Q: The target is a bacterial putative restriction endonuclease domain-containing protein.

Target sequence: MNWQEVCDDPTLRDLPYKIELNEWGQIVMSPATSRHSILQGLLIDVLNRLKKDGLVLPECPIQTSKGVKVPDVVWVSSLFLNEHGDETPFEKAAEVCIEVLSPSNTQQEMEEKRELYFARGAKEVWLCDEQGNLSFYDCTGPLTNSSLFPGITRIESIHLH

Starting nanobody, numbered sequentially along its chain: QVQLVESGGGSVQAGGSLRLSCAASGSLSSFLAVGWFRQAPGKEREGVAALITSNGSTYYANSVKGRFTVSLDNAKNTVYLQMNSLKPEDTALYYCAAAGPSKFRGRFFDLFKYWGQGTQVTVSA

The predicted pose of the binder on its target:
């Protein structure tokens, strides 16, 4: 199965699952907890208010060497959006790719996703834990802070209303 | 319910300019993006230009880059499309549109769910 077939399939529309393709073209569905969905929404709202360029979006599909992977949240510059915004999946990774952790995620799974996103040109990959704490990476390893979103350290539950 | 009303369409010779306006009944800044689509006779509707309301970043279809400029005047609650160096292939019905928050699973212009009635632009050779 290819990504266009996923987009065209009405039975896959509006499901409460994140849909990815593995390297064999098989559909992988990930259910989300309420907390995962809340953190995803907060990331989008907060980050869109902070950045003077580009756009923060949920669940943008990215073509990788191991299938179509879908970060929970991305930031793309206006240049990226103008060059790649009419692609599905994106042929290059968004400049920032963010995964919101759930109990089912393993450390190895997250490390593999980071490598795939960096291989496709991501500048930063973030992890957001269930408490809203942010961890940042670039292609050289862990970062103390994001260079693209300076000053952010966590998404606090007190932003929930 | 947001109502979008376009104006400024008309006829112009190739090389000319037009400026489209779109007034909204509700705050345009509450949307993720505002922008313009067009539909030429016998063709599917296509995205032309969009503006991200939170920061003013812009997105343009390749066919209009360098010729068209989208802008938003928050005080007047109006989005504009400045169209310069018009070509006959720009002849189309132009729609104002807005994107609300939704999950992104496709292309950027697929986010646009709210539409105006359209205004005709005709460019003669």
């Amino acid at each position: 199965m290819n990504w266009q077939e996923v987009c065209d399939d009405p039975t896959l529309r509006d499901l409460p699952y994140k849909i990815e393709l593995n390297e064999w073209g098989q559909i992988v569905m990930s259910p989300a907890t309420s907390r995962h969905s809340i953190l995803q929404g907060l990331l989008i709202d907060v980050l869109n208010r902070l950045k003077k360029d580009g756009l923060v979006l949920p669940e943008c599909p990215i073509q990788t060497s191991k299938g179509v992977k879908v970060p929970d949240v991305v930031w793309v510059s206006s240049l990226f959006l103008n060059e790649h915004g009419d692609e599905t999946p994106f042929e290059k990774a968004a400049e920032v790719c963010i995964e919101v952790l759930s109990p089912s995620n393993t450390q190895q799974e997250m490390e593999e996703k980071r490598e795939l996103y960096f291989a496709r040109g991501a500048k930063e990959v973030w992890l957001c834990d269930e408490q809203g704490n942010l961890s940042f990476y670039d292609c050289t390893g862990p970062l103390t802070n994001s260079s693209l979103f300076p000053g952010i350290t966590r998404i606090e539950s007190i932003h929930l209303h | 319910q947001v109502q979008l009303v376009e104006s400024g369409g008309g006829s112009v010779q190739a090389g000319g300019s037009l400026r489209l306006s779109c007034a909204a009944s509700g705050s345009l800044s509450s949307f993720l993006a505002v922008g313009w689509f067009r539909q030429a006779p016998g063709k599917e509707r296509e995205g032309v230009a969009a503006l991200i309301t939170s920061n003013g970043s812009t997105y343009y279809a390749n066919s209009v880059k360098g010729r068209f400029t989208v802008s938003l005047d928050n005080a007047k609650n109006t989005v504009y499309l400045q169209m310069n160096s018009l070509k006959p292939e720009d002849t189309a019905l132009y729609y104002c549109a807005a994107a609300g928050p939704s999950k992104f699973r496709g292309r950027f212009f697929d986010l646009f769910k709210y539409w105006g009635q359209g205004t005709q632009v005709t460019v003669s050779a």

All structures and binding outcomes here are computed, not measured.

What effect does N55D have on binding to the target?

A: Very unfavourable: predicted binding suffers greatly. The binder's Asn55 hydrogen-bonds to the backbone of target Lys51 and Gly54 and rests against Lys52 and Asp53. With aspartate, the nanobody cannot be placed reliably, perhaps because this loop needs the amide's hydrogen-bond donor.

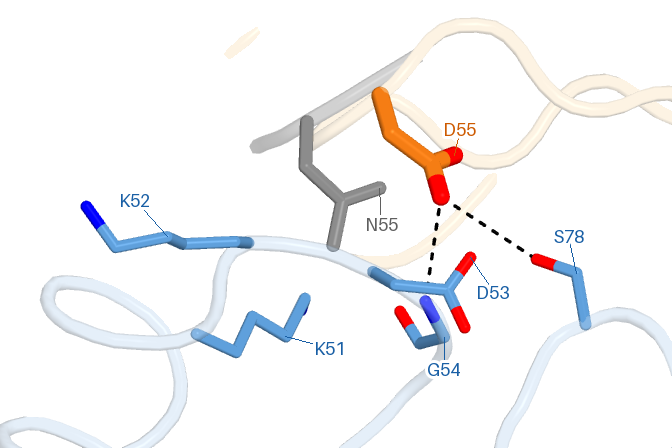
N55D near target Lys51 and Gly54, with the old side chain gray, the new one orange and target residues blue. Dashes in these pictures mark polar contacts in a single prediction; only those that persist from model to model count as bonds in the text.

Q: Does binding rise after F104L?

A: Yes, predicted binding rises sharply, and this becomes the working design. Both side chains, in CDR3, touch target Leu57, Cys60 and Phe90, so the contacts don't explain the gain. Leucine may simply fit this hydrophobic patch better.

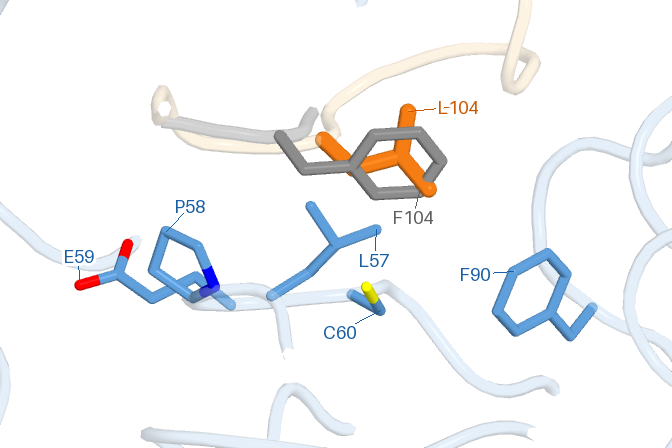
F104L beside target Leu57, Cys60 and Phe90.

Q: Does P101I tighten or loosen the modelled complex?

A: It tightens the modelled complex, and the edit is kept. The binder's Pro101 makes no lasting contact, whereas isoleucine reaches target Ile44 and Pro58, probably burying more nonpolar surface.

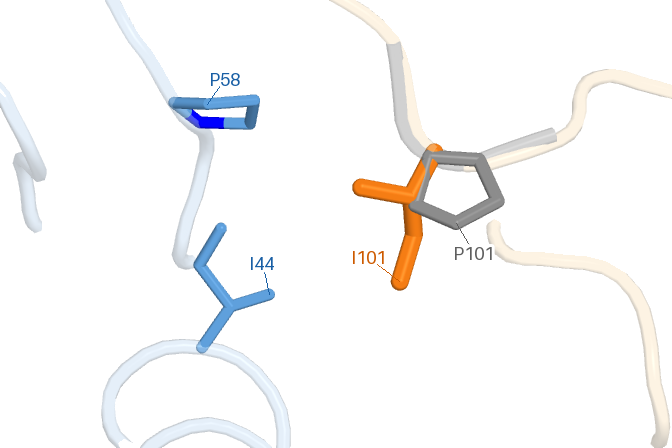
P101I with target Ile44 and Pro58.

Q: What does S57T do to the strength of the complex?

A: Nothing notable is predicted, so serine stays. Threonine keeps the hydrogen bond to target Gly54's backbone and adds packing against Gly54 and Ser78. That may offset two lost hydrogen bonds: serine's to target Asp53, and binder Tyr60's to target Asn82.

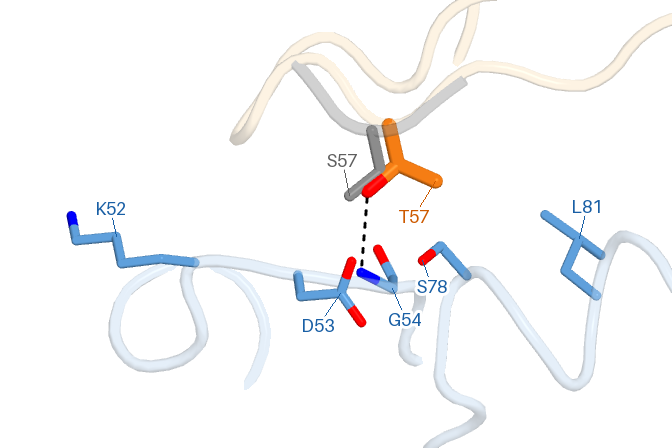
S57T near target Asp53, Gly54 and Ser78.

Q: Up, down or flat: how does L28I with L104A affect binding?

A: Far down, in the prediction. Binder residue 28 has no stable contact either way. Ala104 gains a backbone hydrogen bond with target Pro58 but loses Leu57 and Phe90. The lost packing is the likelier cause, though the edits aren't separated.

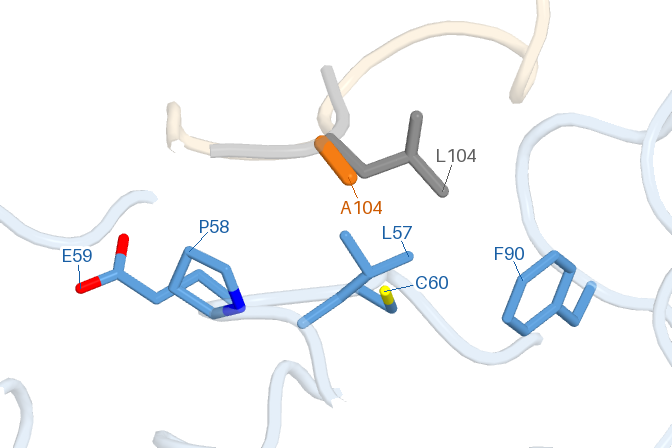
L104A with target Leu57, Pro58, Cys60 and Phe90.

Q: How would you characterise the effect of S102M?

A: Strongly unfavourable for predicted binding. The binder's Ser102 only grazes target Leu57 and Pro58, and methionine only grazes Pro58. These contacts leave the drop unexplained.

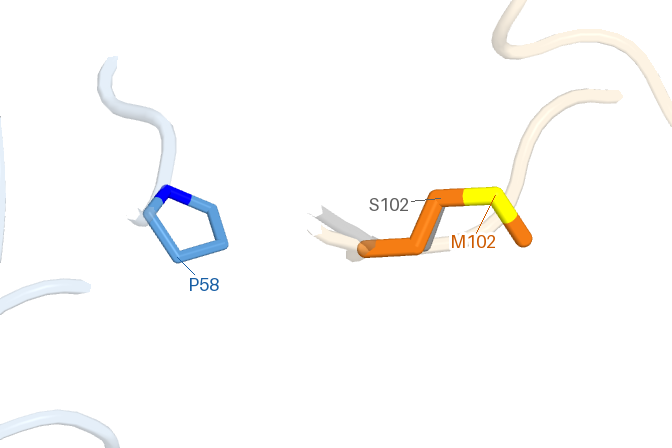
S102M beside target Pro58.

Q: Does binding rise after Y59F?

A: No, it is predicted to fall. Phenylalanine still lies against target Leu81, Asn82 and Gly85, but lacks the hydroxyl that bonds to Asp86's backbone. That hydrogen bond appears to matter.

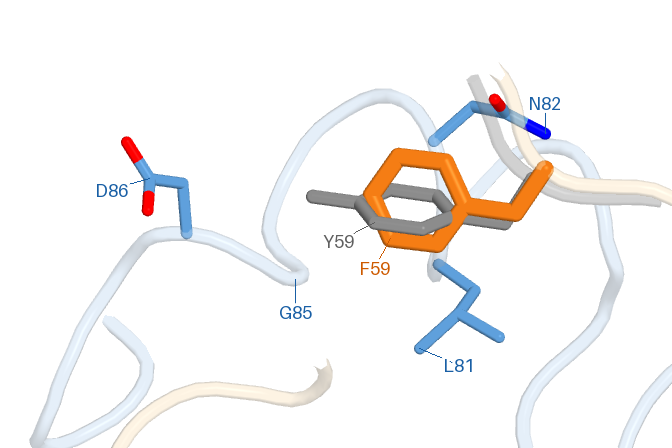
Y59F with target Leu81, Asn82, Gly85 and Asp86.

Q: Do L32W and L104R together tighten or loosen the complex?

A: They loosen the modelled complex greatly, leaving no dependable pose. In the working design, Leu32 touches target Leu55, and Leu104 sits against target Leu57, Cys60 and Phe90. Bulk at the first site or charge at the second could be responsible.

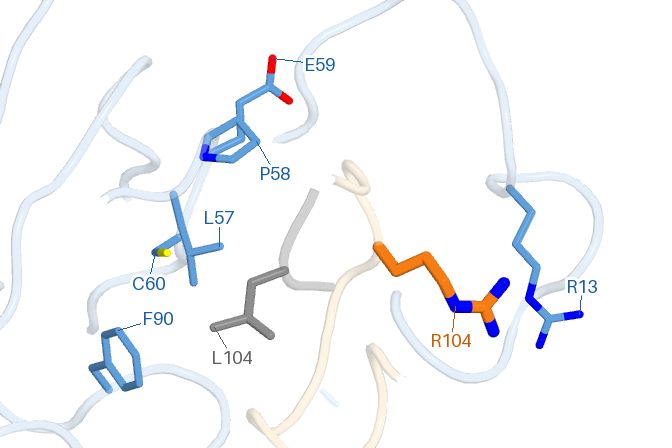
L104R laid onto the earlier design's pose, near target Leu57, Cys60 and Phe90.

Q: What does L104N do to the strength of the complex?

A: It weakens the predicted complex considerably. Like alanine, asparagine keeps target Cys60 and makes a backbone bond with Pro58, but loses Leu57 and Phe90. Since it is close to leucine in size, polarity is the likely problem.

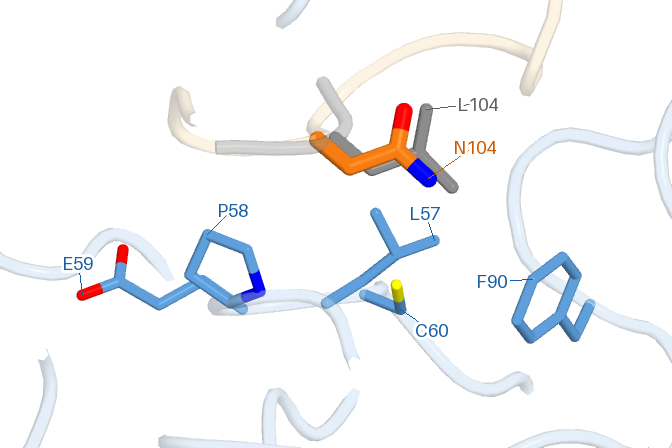
L104N near target Leu57, Pro58, Cys60 and Phe90.

Q: Up, down or flat for Y59W?

A: Predicted binding goes steeply down. Tryptophan touches and hydrogen-bonds to target Asn82 but gives up Leu81, Gly85 and Asp86. The backbones of binder Thr58 and Tyr60 also lose their bonds to target Asn82, suggesting that the larger ring displaces this strand.

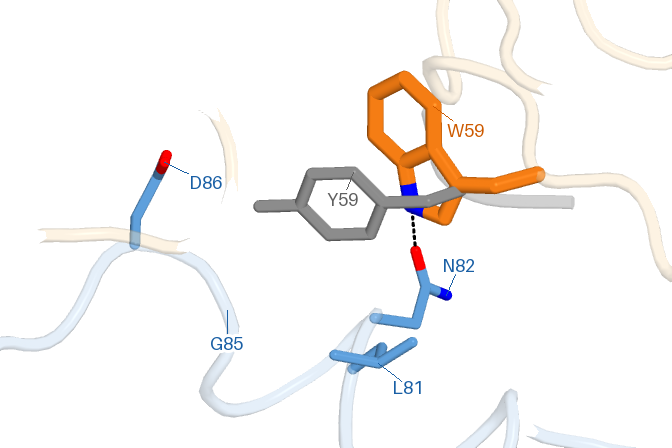
Y59W beside target Leu81, Asn82, Gly85 and Asp86.

Q: What is the effect of L104W on binding?

A: Predicted binding suffers badly. Tryptophan retains leucine's partners and adds target Pro61, while neighbouring binder Arg105 loses target Trp3 and Cys7. The bulky ring may fit only by shifting the loop.

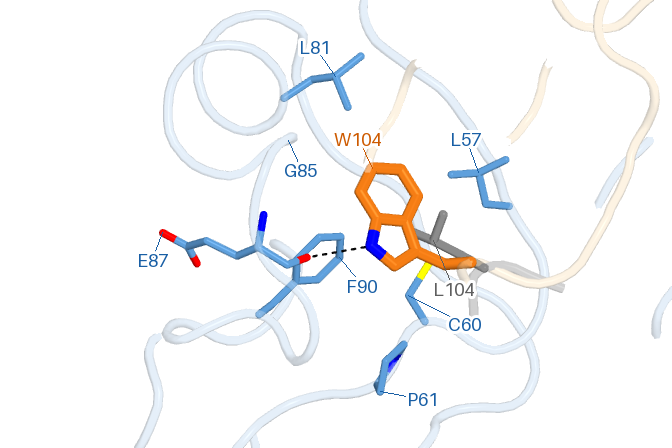
L104W with target Leu57, Cys60, Pro61 and Phe90.

Q: Does binding rise after S54D plus S57T?

A: Yes, it rises in the prediction, and both edits join the working design. Binder Ser54 only brushes target Asn48, whereas aspartate forms a salt bridge with target Lys51. Threonine trades a hydrogen bond to target Asp53 for contact with Ser78, and binder Leu104 gains a backbone bond with target Glu59. Because S57T alone is neutral, S54D probably supplies the gain, possibly helped by the pairing.

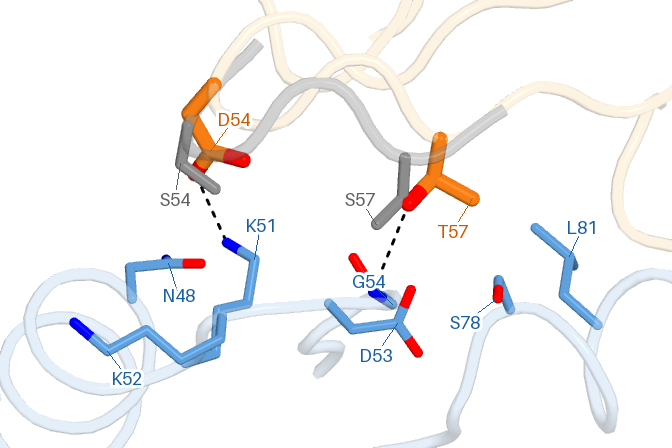
S54D and S57T near target Asn48, Lys51, Gly54 and Ser78.

Q: Does L104I tighten or loosen the complex?

A: It loosens the modelled complex markedly. Isoleucine touches target Leu57 and Cys60 but loses Phe90 and the backbone bond with Glu59. It branches closer to the backbone than leucine, so shape seems to matter alongside hydrophobicity.

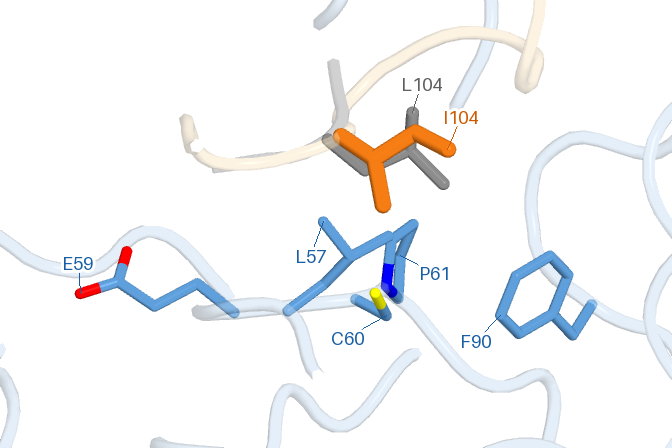
L104I beside target Leu57, Glu59, Cys60 and Phe90.

Q: What does D54A do to the complex's strength?

A: It weakens the computed complex. Alanine loses the salt bridge to target Lys51 and scarcely reaches Asn48. Some CDR3 contacts shift too, but the result supports a contribution from that charge pair.

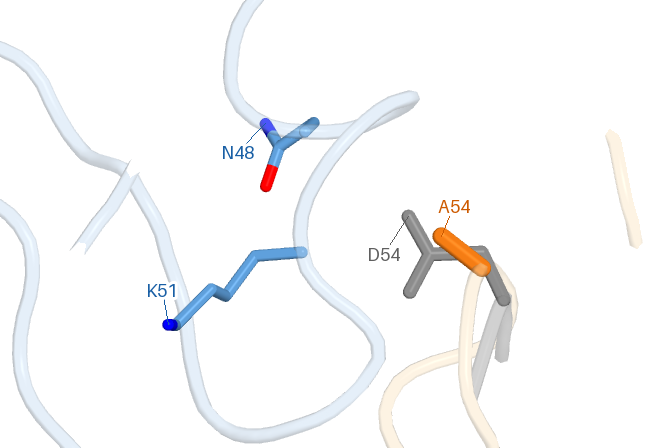
D54A with target Asn48 and Lys51.

Q: Up, down or flat with G106E?

A: Down, by a large predicted margin. The binder's Gly106 hydrogen-bonds through its backbone to target Thr88. Glutamate touches target Cys7 instead, and binder Leu104 loses its bond with target Glu59. The loop may depend on glycine's small size or flexibility.

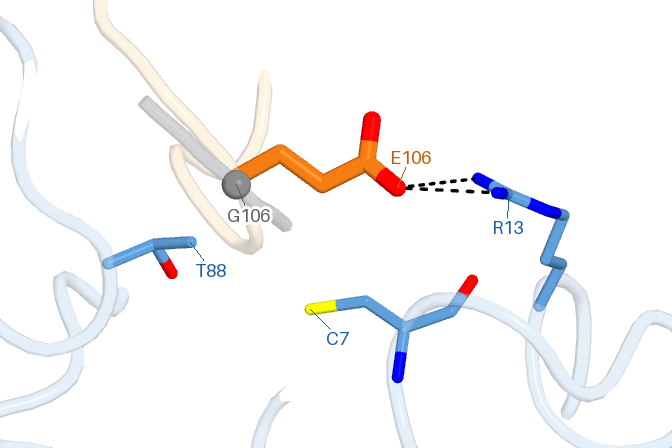
G106E near target Cys7, Arg13 and Thr88.

Q: How would you characterise I52K?

A: Highly unfavourable for predicted binding. Lysine keeps isoleucine's contact with target Leu55 and adds hydrogen bonds to target Asn48 and Gly54. However, the salt bridges from binder Asp54 and Arg107 disappear, as does binder Tyr59's bond to target Asp86. These losses plausibly outweigh the new bonds.

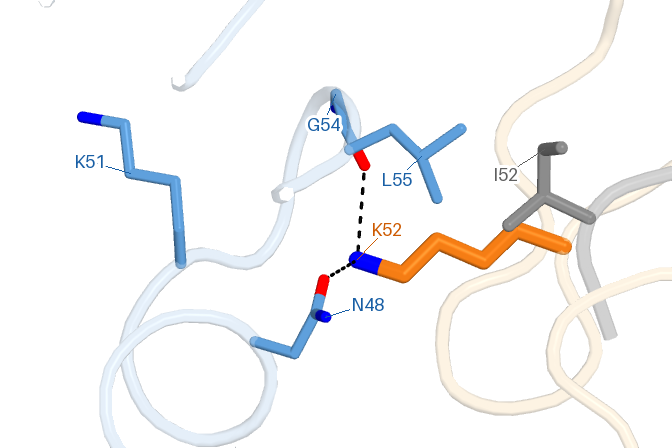
I52K with target Asn48, Lys51, Gly54 and Leu55.

Q: Does binding rise after D54Y with R107H?

A: No, predicted binding falls a long way. Tyrosine leans on target Asn48 instead of pairing with Lys51. Histidine still touches target Asp86 and bonds to its backbone, but loses arginine's salt bridge there and its contacts with Glu87 and Thr88. Each edit removes a charge pair, so either could contribute.

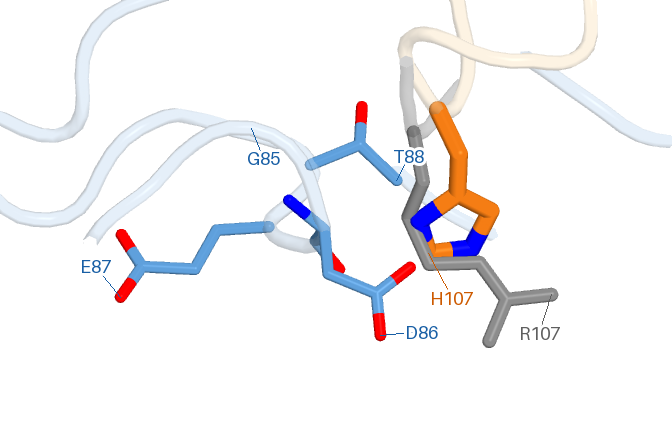
R107H beside target Asp86, Glu87 and Thr88.

Q: Do G106D and R107M tighten or loosen the complex?

A: They loosen the modelled complex severely, and no trustworthy arrangement emerges. The edits replace both the glycine that bonds to target Thr88 and the arginine that pairs with target Asp86. A more negative loop probably suits this acidic stretch poorly, but neither edit is isolated.

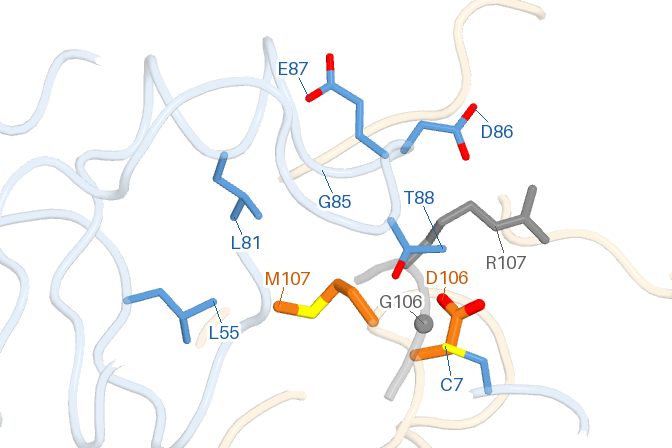
G106D and R107M laid onto the earlier design's pose, near target Asp86, Glu87 and Thr88.

Q: Which design is best overall?

A: The one carrying F104L, P101I, S54D and S57T. It is predicted to bind far better than the starting nanobody, with a confidently modelled interface.

Its sequence: QVQLVESGGGSVQAGGSLRLSCAASGSLSSFLAVGWFRQAPGKEREGVAALITDNGTTYYANSVKGRFTVSLDNAKNTVYLQMNSLKPEDTALYYCAAAGISKLRGRFFDLFKYWGQGTQVTVSA

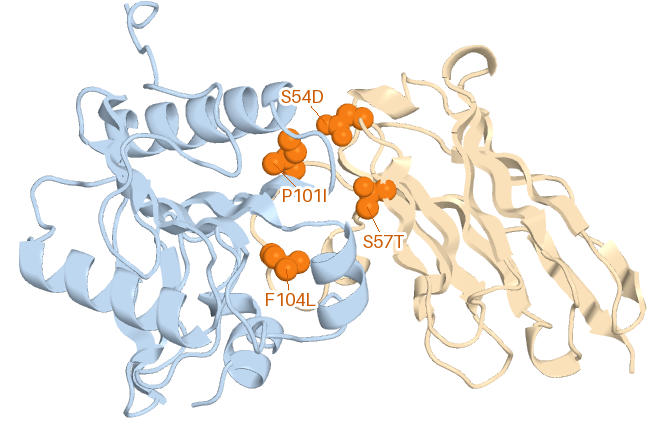
The whole final complex, with the target pale blue, the binder pale orange and side chains that differ from the start as orange spheres.

Q: What does this target want from a binder?

A: In CDR3, the predictions favour well-fitted aliphatic side chains: Ile101 against target Ile44 and Pro58, and Leu104 against target Cys60 and Phe90. They also favour keeping Ser102 and Gly106 small and, less certainly, keeping Arg107 positive opposite target Asp86.

In CDR2, they favour specific polar partners: Asp54 for target Lys51, Asn55 for the backbone of target Gly54, and Tyr59 with its hydroxyl reaching target Asp86's backbone. Binder position 57 accepts serine or threonine. The binder's Leu32, Ile52 and Phe108 provide nonpolar cover for target Leu55, though only position 52 is edited on its own.

The predictions argue against aromatic, polar or beta-branched replacements for binder Leu104, and against lysine at 52, aspartate at 55, tryptophan at 59, methionine at 102 and acidic residues at 106. New contacts seem to help little when they cost established ones elsewhere.